Researcher: Which surface of the target does the binder cover?

Modeller: Mostly one helix and the loop after it, on a MerR HTH family regulatory protein from Lachnospiraceae. The binder is an antibody Fv, with a heavy chain (HC) and light chain (LC), each numbered sequentially. Every structure and outcome here comes from prediction, with nothing measured.

Researcher: The target sequence is: MEKKMTSGEIAEKTGVSQKALRLYDEKGLLKPVGYTEGNYRLYDNESLAVLEKIIALKHVGFTFKGYRD

The starting binder is: VH: EVQLLESGPGLVKPSQTLSLTCTVSGGSISSKKYAWSWIRQHPGKGLEWIGYIFSRGKTYYNPSLKSRVAMSVDTSKNQFSLTLSSVTAADTAVYYCARLRLIDFAFDIWGQGTLVTVSS VL: DIQMTQSPSSLSASVGDRVTIACRASQSISSYLNWYQQKPGKAPKLLIYAASSLESGVPSRFSGSGSGTDFTLTISSVRPEDFATYFCQQSLGLTTTFGQGTKVDIK

Backbone model:
């Protein structure tokens, strides 16, 4: 059974704010894999890998452009 | 117009260190849009990613090679380099340098490749 | 470690045939998949990025599809210059892996 993380859990694990996670979702950089019954975002280990990549890219000065499709 | 060219010895003895340099022309190695990578291809086989380096020196390596690999960047010469220690015949391959595009992690520009043979 | 498995390992085709090549990831990689073409004695060339986006200068007869674990590269009508080996590459996180390759030969 694959373990899912809430926005709060993945934010604590990575140091990324929950506001940044919402922004990444809106821009298409990191989409949640599902939602709780209460409509809270869920993430998995694949989400964690992508988020760690986003963090590394920001640290080296890479600038993400907005993705509103 | 960006071009990458590998250079270094084509023959290395077992247990020695393989050293290669990639020279970047027509563009800056300091660009924040790219990282700089080494990829190898064993005779008659597929591609194996070795690692990539950012212009400020941060590295990420293939876990299977991490204990033997080091990469560096020299921005003044517009070059990046690879060392692979304690080589054996299993390290015989064509070594490519390649540019990693950070928006999608695709390798969009490749050098011509250089054959390195590990033999006594 | 994310393993990428291509099928078939090789195939033969006649000019004008539709060719499809599959790539399967050992876990979901969303659409973080790129495709390359390599001719003998040459470096690989990027064809497709983000599973389905055609790289500039690549002929429109090439297309990519899929997401999750199952991906396909299609050549709608193969040309003589398309006989080569094709590789997929996953780029989900900070590390990357290639498929073992699919050789496309002239029949």
């Amino acid at each position: 059974m694959e373990k899912k993380m809430t926005s709060g859990e993945i934010a604590e694990k990575t140091g990324v704010s929950q506001k940044a996670l919402r922004l990444y979702d809106e821009k298409g950089l990191l989409k949640p894999v599902g939602y709780t019954e209460g409509n809270y975002r869920l993430y998995d280990n694949e989400s964690l890998a992508v988020l760690e990549k986003i963090i590394a890219l920001k640290h080296v000065g890479f600038t993400f452009k907005g993705y509103r499709d | 117009e960006v071009q990458l060219l590998e250079s270094g010895p084509g023959l290395v003895k077992p247990s020695q260190t393989l050293s290669l340099t990639c020279t970047v022309s027509g563009g800056s190695i300091s660009s924040k849009k790219y990282a700089w990578s080494w990829i190898r291809q064993h005779p008659g086989k597929g591609l194996e990613w070795i690692g990539y380096i950012f212009s400020r020196g941060k590295t990420y390596y293939n876990p299977s090679l991490k204990s033997r690999v080091a990469m560096s960047v020299d921005t003044s010469k517009n070059q990046f380099s690879l060392t692979l220690s304690s080589v054996t015949a299993a390290d015989t391959a064509v070594y490519y340098c390649a540019r990693l595009r950070l928006i999608d992690f695709a390798f969009d520009i490749w050098g011509q490749g250089t054959l390195v043979t590990v033999s006594s | 470690d994310i393993q990428m498995t291509q099928s078939p390992s090789s195939l033969s085709a006649s000019v004008g045939d539709r060719v499809t090549i599959a790539c399967r990831a050992s876990q979901s990689i969303s659409s973080y998949l790129n495709w390359y073409q390599q001719k003998p004695g040459k470096a690989p060339k990027l064809l497709i990025y983000a599973a389905s986006s055609l790289e500039s200068g690549v002929p429109s007869r090439f297309s990519g599809s899929g997401s999750g674990t199952d991906f396909t590269l299609t050549i709608s009508s193969v040309r003589p210059e398309d006989f080569a080996t094709y590789f997929c590459q996953q780029s989900l996180g900070l590390t990357t892996t290639f498929g073992q390759g699919t050789k496309v030969d002239i029949k």

How do they meet?

Modeller: HC Phe54, Leu102, Ile103 and Phe105 cover a largely hydrophobic patch around target Leu57, Val60 and Phe62. LC Tyr32, Leu92 and Leu94 lie along the helix from target Glu46 to Ala56, and the backbones of LC Ser91 and Leu92 hydrogen-bond to target Lys53. Each round is compared with the incumbent, the best design so far.

Researcher: Take HC Leu102Ile, in CDR-H3. The leucine rests against target Leu57 and Phe62.

Modeller: It is expected to hurt, and the model cannot place the binder reliably. Isoleucine branches nearer the backbone, so shape may matter here as well as hydrophobicity.

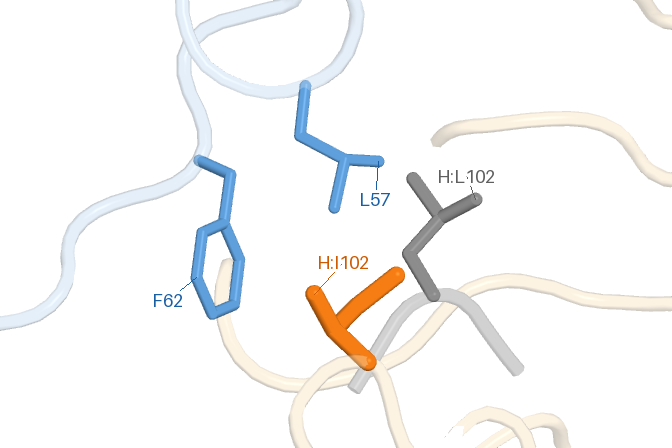
HC Leu102Ile beside target Leu57 and Phe62, with the old side chain gray, the new one orange and target residues blue. Only one of the repeated predictions is pictured each time, with dashes for its possible hydrogen bonds; the text follows the consensus of the predictions, so the two can differ.

Researcher: What about LC Gly93Arg, in CDR-L3? The glycine only grazes target Ala49 and Lys53.

Modeller: That makes a poorer predicted binder. Arginine contacts Ala49 and forms a salt bridge with target Glu52, but HC Phe54 loses target Leu57 and LC Leu92 loses target Glu46. Accommodating a side chain probably disturbs the surrounding fit.

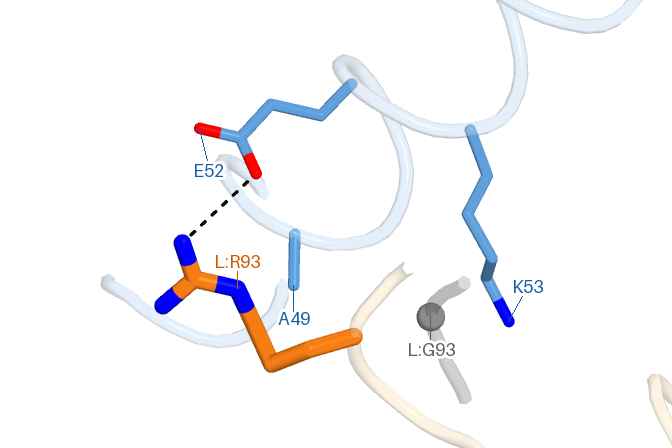
LC Gly93Arg with target Ala49, Glu52 and Lys53.

Researcher: Suppose HC Leu102Pro comes with LC Tyr32Leu, in CDR-L1. The old residues contact target Leu57 and Phe62, and target Val50, respectively.

Modeller: Together they are predicted to destabilize the complex. Proline keeps both contacts, but the smaller LC residue hardly reaches Val50, and the binder shifts. HC Ile103 gains a backbone hydrogen bond to target Lys53, while LC Leu92 loses its own and HC Phe105 leaves target Lys53 and Leu57. Either edit could be responsible.

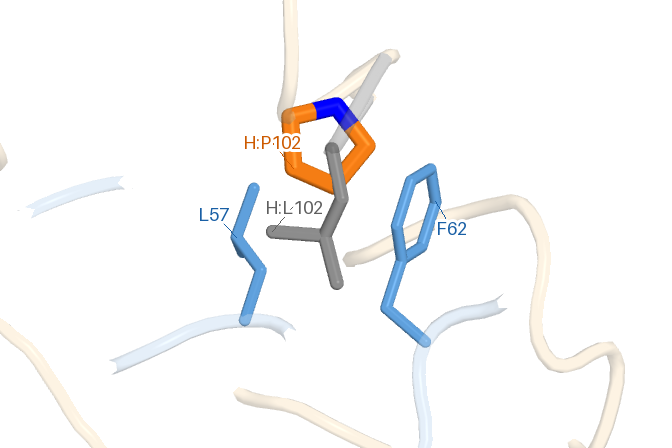
HC Leu102Pro with target Leu57 and Phe62.

Researcher: How does LC Gln27Arg fare? This CDR-L1 glutamine brushes target Glu46.

Modeller: It is predicted to boost binding and joins the incumbent. Arginine makes only glancing contact with target Asn45, Glu46 and Ala49. Positive charge near an acidic patch may help, though the contacts alone don't explain the gain.

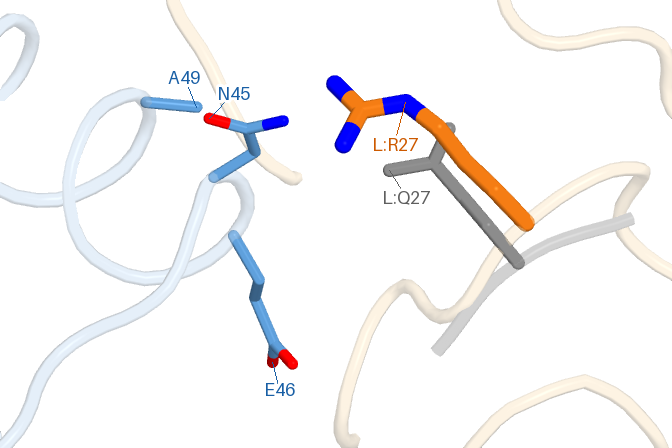
LC Gln27Arg with target Asn45, Glu46 and Ala49.

Researcher: Consider LC Leu92Glu, in CDR-L3. Besides its backbone bond, the leucine nestles against target Glu46, Ala49 and Val50.

Modeller: The edit is predicted to be very harmful, and no dependable binding arrangement emerges. It would put a negative charge against nonpolar side chains and beside Glu46, a likely double penalty.

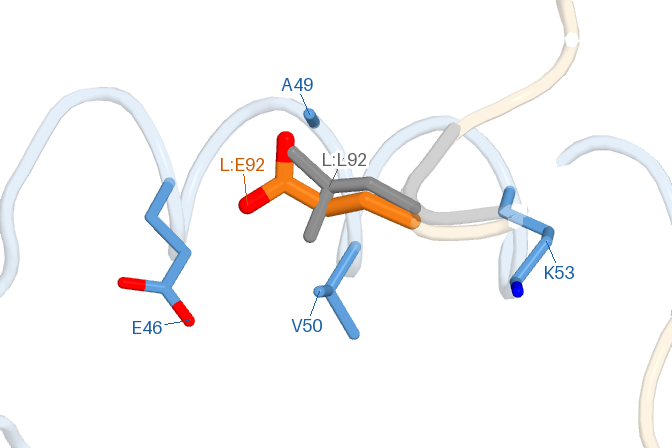
LC Leu92Glu with target Glu46, Ala49, Val50 and Lys53.

Researcher: And LC Leu92Val, at that same site, with HC Arg56Tyr? The CDR-H2 arginine skims target His59, Val60 and Gly61.

Modeller: The pair is expected to hurt badly. Tyrosine settles against Val60, and LC Leu94 picks up target Glu52. Valine retains target Glu46 and the backbone bond but loses target Ala49 and Val50. It may be too short, although the tyrosine could share the blame.

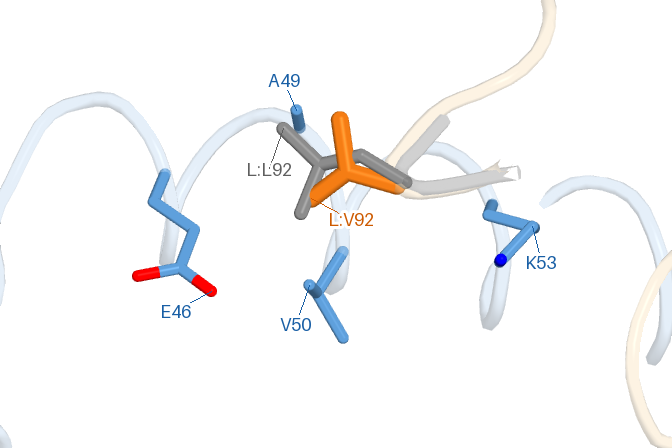
LC Leu92Val with target Glu46, Ala49, Val50 and Lys53.

Researcher: HC Lys58, also in CDR-H2, has no lasting contact with the target. What does Lys58Tyr do?

Modeller: It is predicted to diminish binding. The ring reaches target His59 and Val60, but HC Phe54 loses target Leu57 and LC Tyr32 loses target Val50. The added bulk may nudge the binder off better contacts.

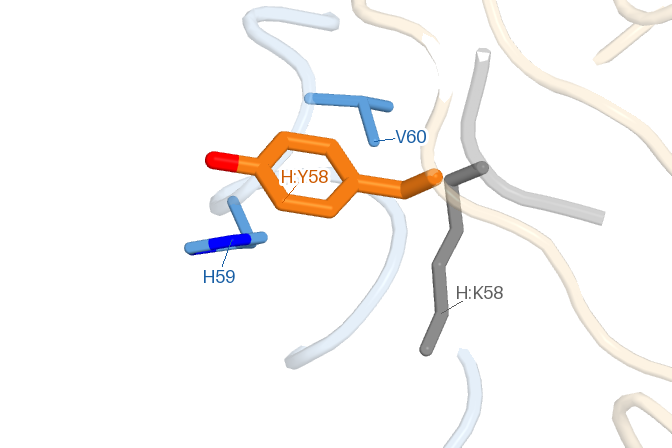
HC Lys58Tyr with target His59 and Val60.

Researcher: What of LC Ser28Arg with LC Ser91Ala? Ser28, in CDR-L1, hydrogen-bonds to target Glu46, and Ser91 bonds to target Lys53 through its backbone.

Modeller: This is a better predicted binder, so both edits carry forward. Arginine lies against Glu46 and forms a salt bridge with target Asp44, while alanine preserves the backbone bond. The charge pairing is a plausible reason, but neither edit is tested alone.

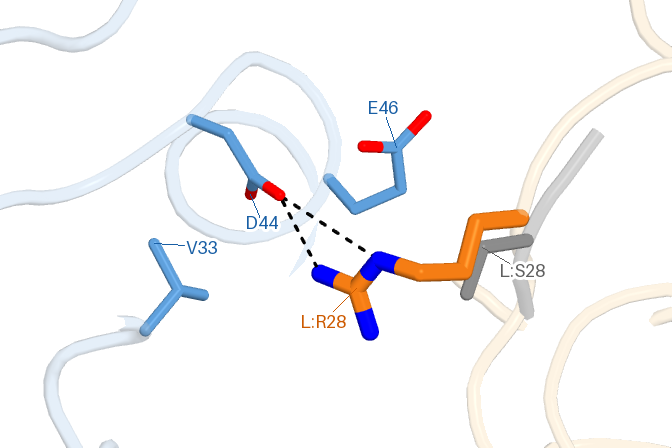
LC Ser28Arg with target Val33, Asp44 and Glu46.

Researcher: In the incumbent, HC Ile103 of CDR-H3 leans on target Phe62. How about Ile103Glu?

Modeller: It is predicted to be helpful and is kept. Glutamate sits only loosely against Phe62 and target Lys65. Attraction to the lysine might offset the lost hydrophobic contact, but no salt bridge appears, so the reason is uncertain.

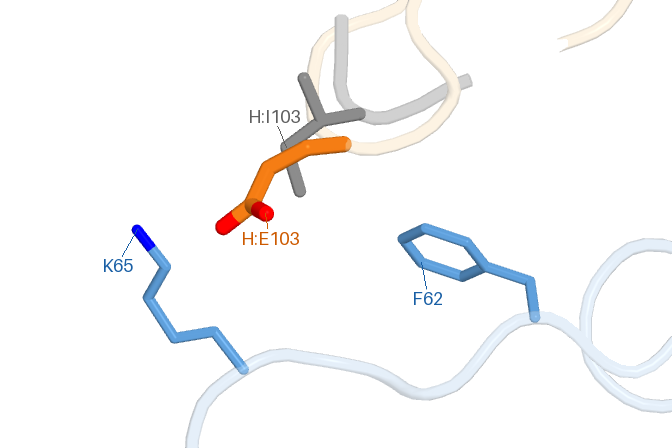
HC Ile103Glu with target Phe62 and Lys65.

Researcher: What if LC Arg28Ser and LC Ala91Ser restore the serines? The arginine engages target Asp44 and Glu46, and the alanine's backbone holds target Lys53.

Modeller: Reverting is predicted to destabilize the complex, so Arg28 and Ala91 stay. Ser28 regains its hydrogen bond to Glu46, the backbone bond persists, and the salt bridge disappears. That supports the charge explanation, still without separating the edits.

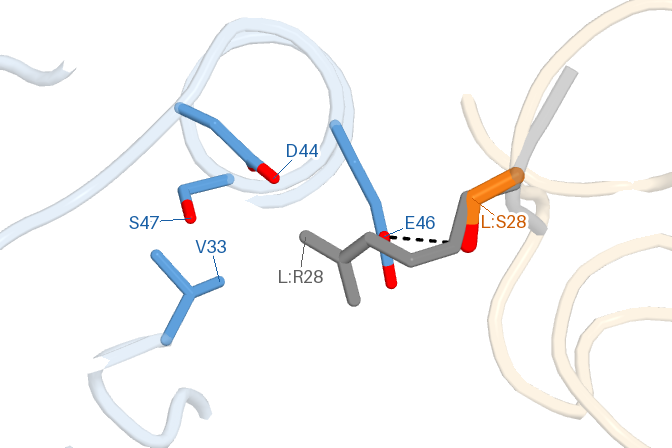
LC Arg28Ser with target Val33, Asp44, Glu46 and Ser47.

Researcher: LC Ser30, in CDR-L1, makes no consistent target contact. What happens with Ser30Trp?

Modeller: It is predicted to be harmless but no real gain, and the incumbent stands. Tryptophan spreads over target Val33, Glu46, Ser47 and Val50. Why that extra contact brings no benefit is unclear.

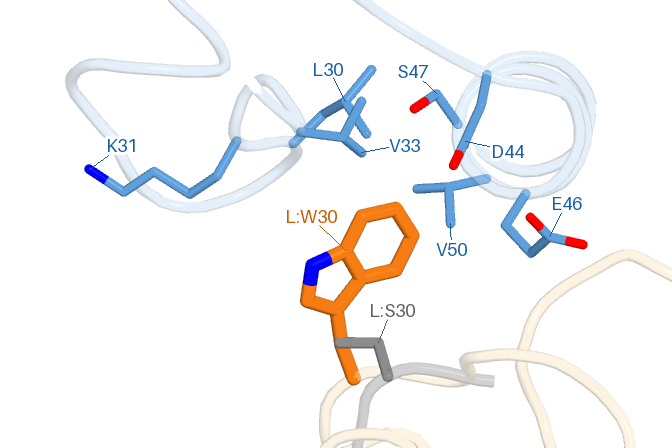
LC Ser30Trp amid target Val33, Asp44, Glu46, Ser47 and Val50.

Researcher: Take HC Arg56Lys with LC Gly93Asn. The arginine now hydrogen-bonds to the backbone of target His59, and the glycine lightly touches target Ala49 and Lys53.

Modeller: The combination is predicted to diminish binding. Lysine finds no regular partner, asparagine only grazes Ala49, and LC Arg28 loses its salt bridge with target Asp44. Arginine's hydrogen bond, glycine's compactness or both may be missed.

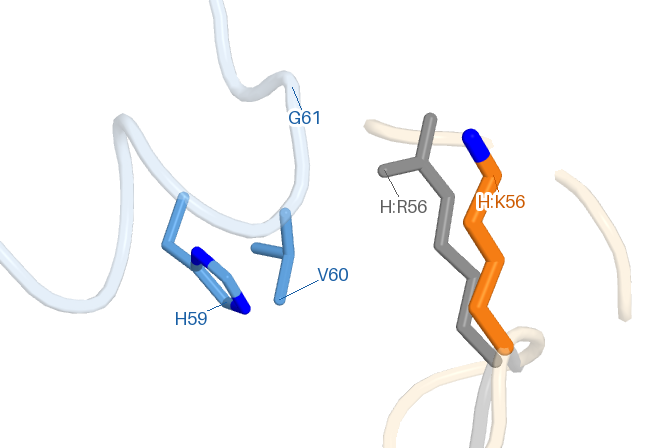
HC Arg56Lys with target His59, Val60 and Gly61.

Researcher: How does LC Leu92Asp compare, replacing the leucine that covers target Glu46, Ala49 and Val50?

Modeller: It is a far poorer predicted binder. Aspartate presses against the like-charged Glu46, the other contacts and backbone bond vanish, and LC Tyr32 loses Val50 too. As with glutamate, repulsion and lost hydrophobic contact are the likely causes.

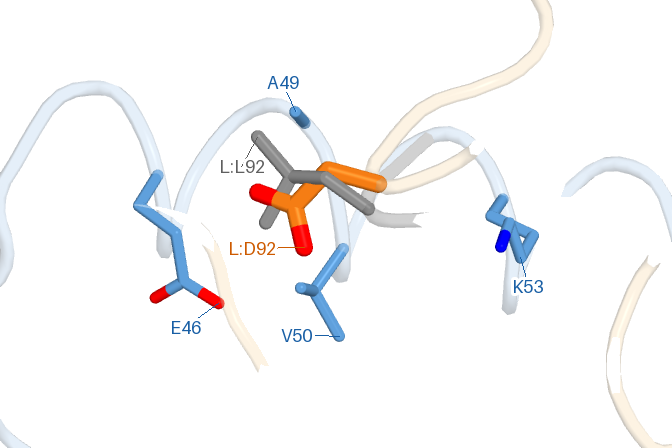
LC Leu92Asp with target Glu46, Ala49, Val50 and Lys53.

Researcher: And LC Thr95Leu? This CDR-L3 threonine has no persistent target contact.

Modeller: Predicted binding is about unchanged, and the edit is not kept. Leucine doesn't engage the target either, which probably explains it.

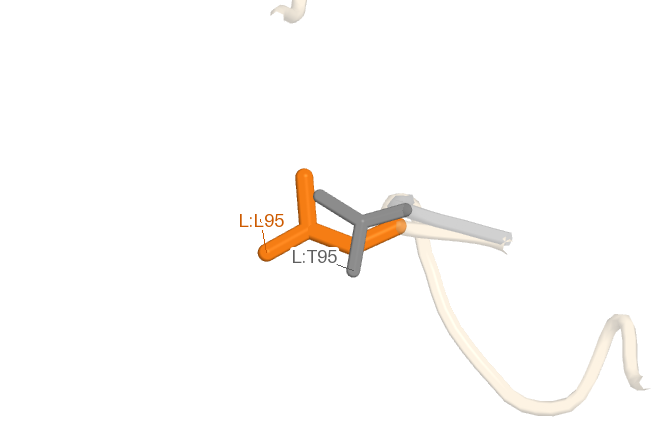
LC Thr95Leu, with no target residue near enough to draw.

Researcher: What about LC Glu55Gln, in CDR-L2, where the glutamate stays clear of the target?

Modeller: It is expected neither to help nor to hurt, so the incumbent remains. Glutamine also stays clear, suggesting the charge here matters little.

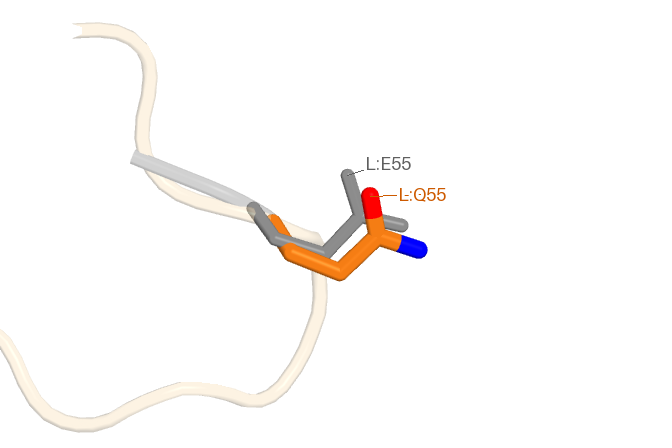
LC Glu55Gln, with no target residue within drawing range.

Researcher: Which design is best overall?

Modeller: The one carrying HC Ile103Glu and LC Gln27Arg, Ser28Arg and Ser91Ala. It is a far better predicted binder than the start, with a confidently modelled interface.

Its sequence is: VH: EVQLLESGPGLVKPSQTLSLTCTVSGGSISSKKYAWSWIRQHPGKGLEWIGYIFSRGKTYYNPSLKSRVAMSVDTSKNQFSLTLSSVTAADTAVYYCARLRLEDFAFDIWGQGTLVTVSS VL: DIQMTQSPSSLSASVGDRVTIACRASRRISSYLNWYQQKPGKAPKLLIYAASSLESGVPSRFSGSGSGTDFTLTISSVRPEDFATYFCQQALGLTTTFGQGTKVDIK

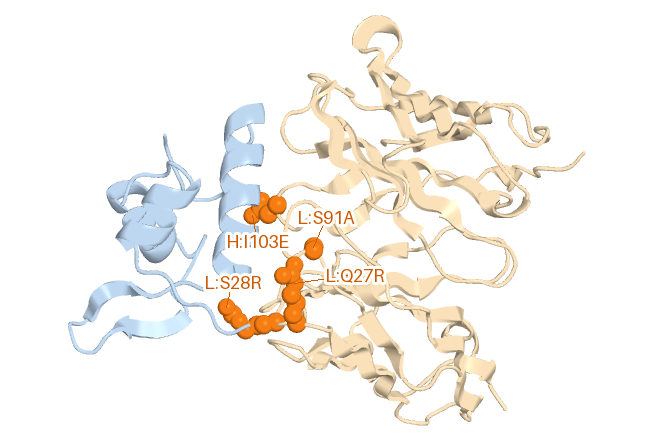
The final complex, with the target pale blue, the binder pale orange and the changed side chains as orange spheres.

Researcher: So what does this target want from a binder?

Modeller: The predictions favor hydrophobic cover along the helix and its adjoining loop: HC Phe54, Leu102 and Phe105 around target Leu57, and LC Tyr32, Leu92 and Leu94 from target Ala49 to Ala56. They retain backbone bonds from LC positions 91 and 92 to target Lys53, and HC Arg56 at target His59. At the edges they favor complementary charge, with LC arginines near target Asp44 and Glu46, and HC Glu103 near target Lys65. They disfavor acids at LC 92 most strongly, along with reshaping HC Leu102 or adding bulk at LC Gly93 or HC Lys58, where new contacts come at the expense of existing ones.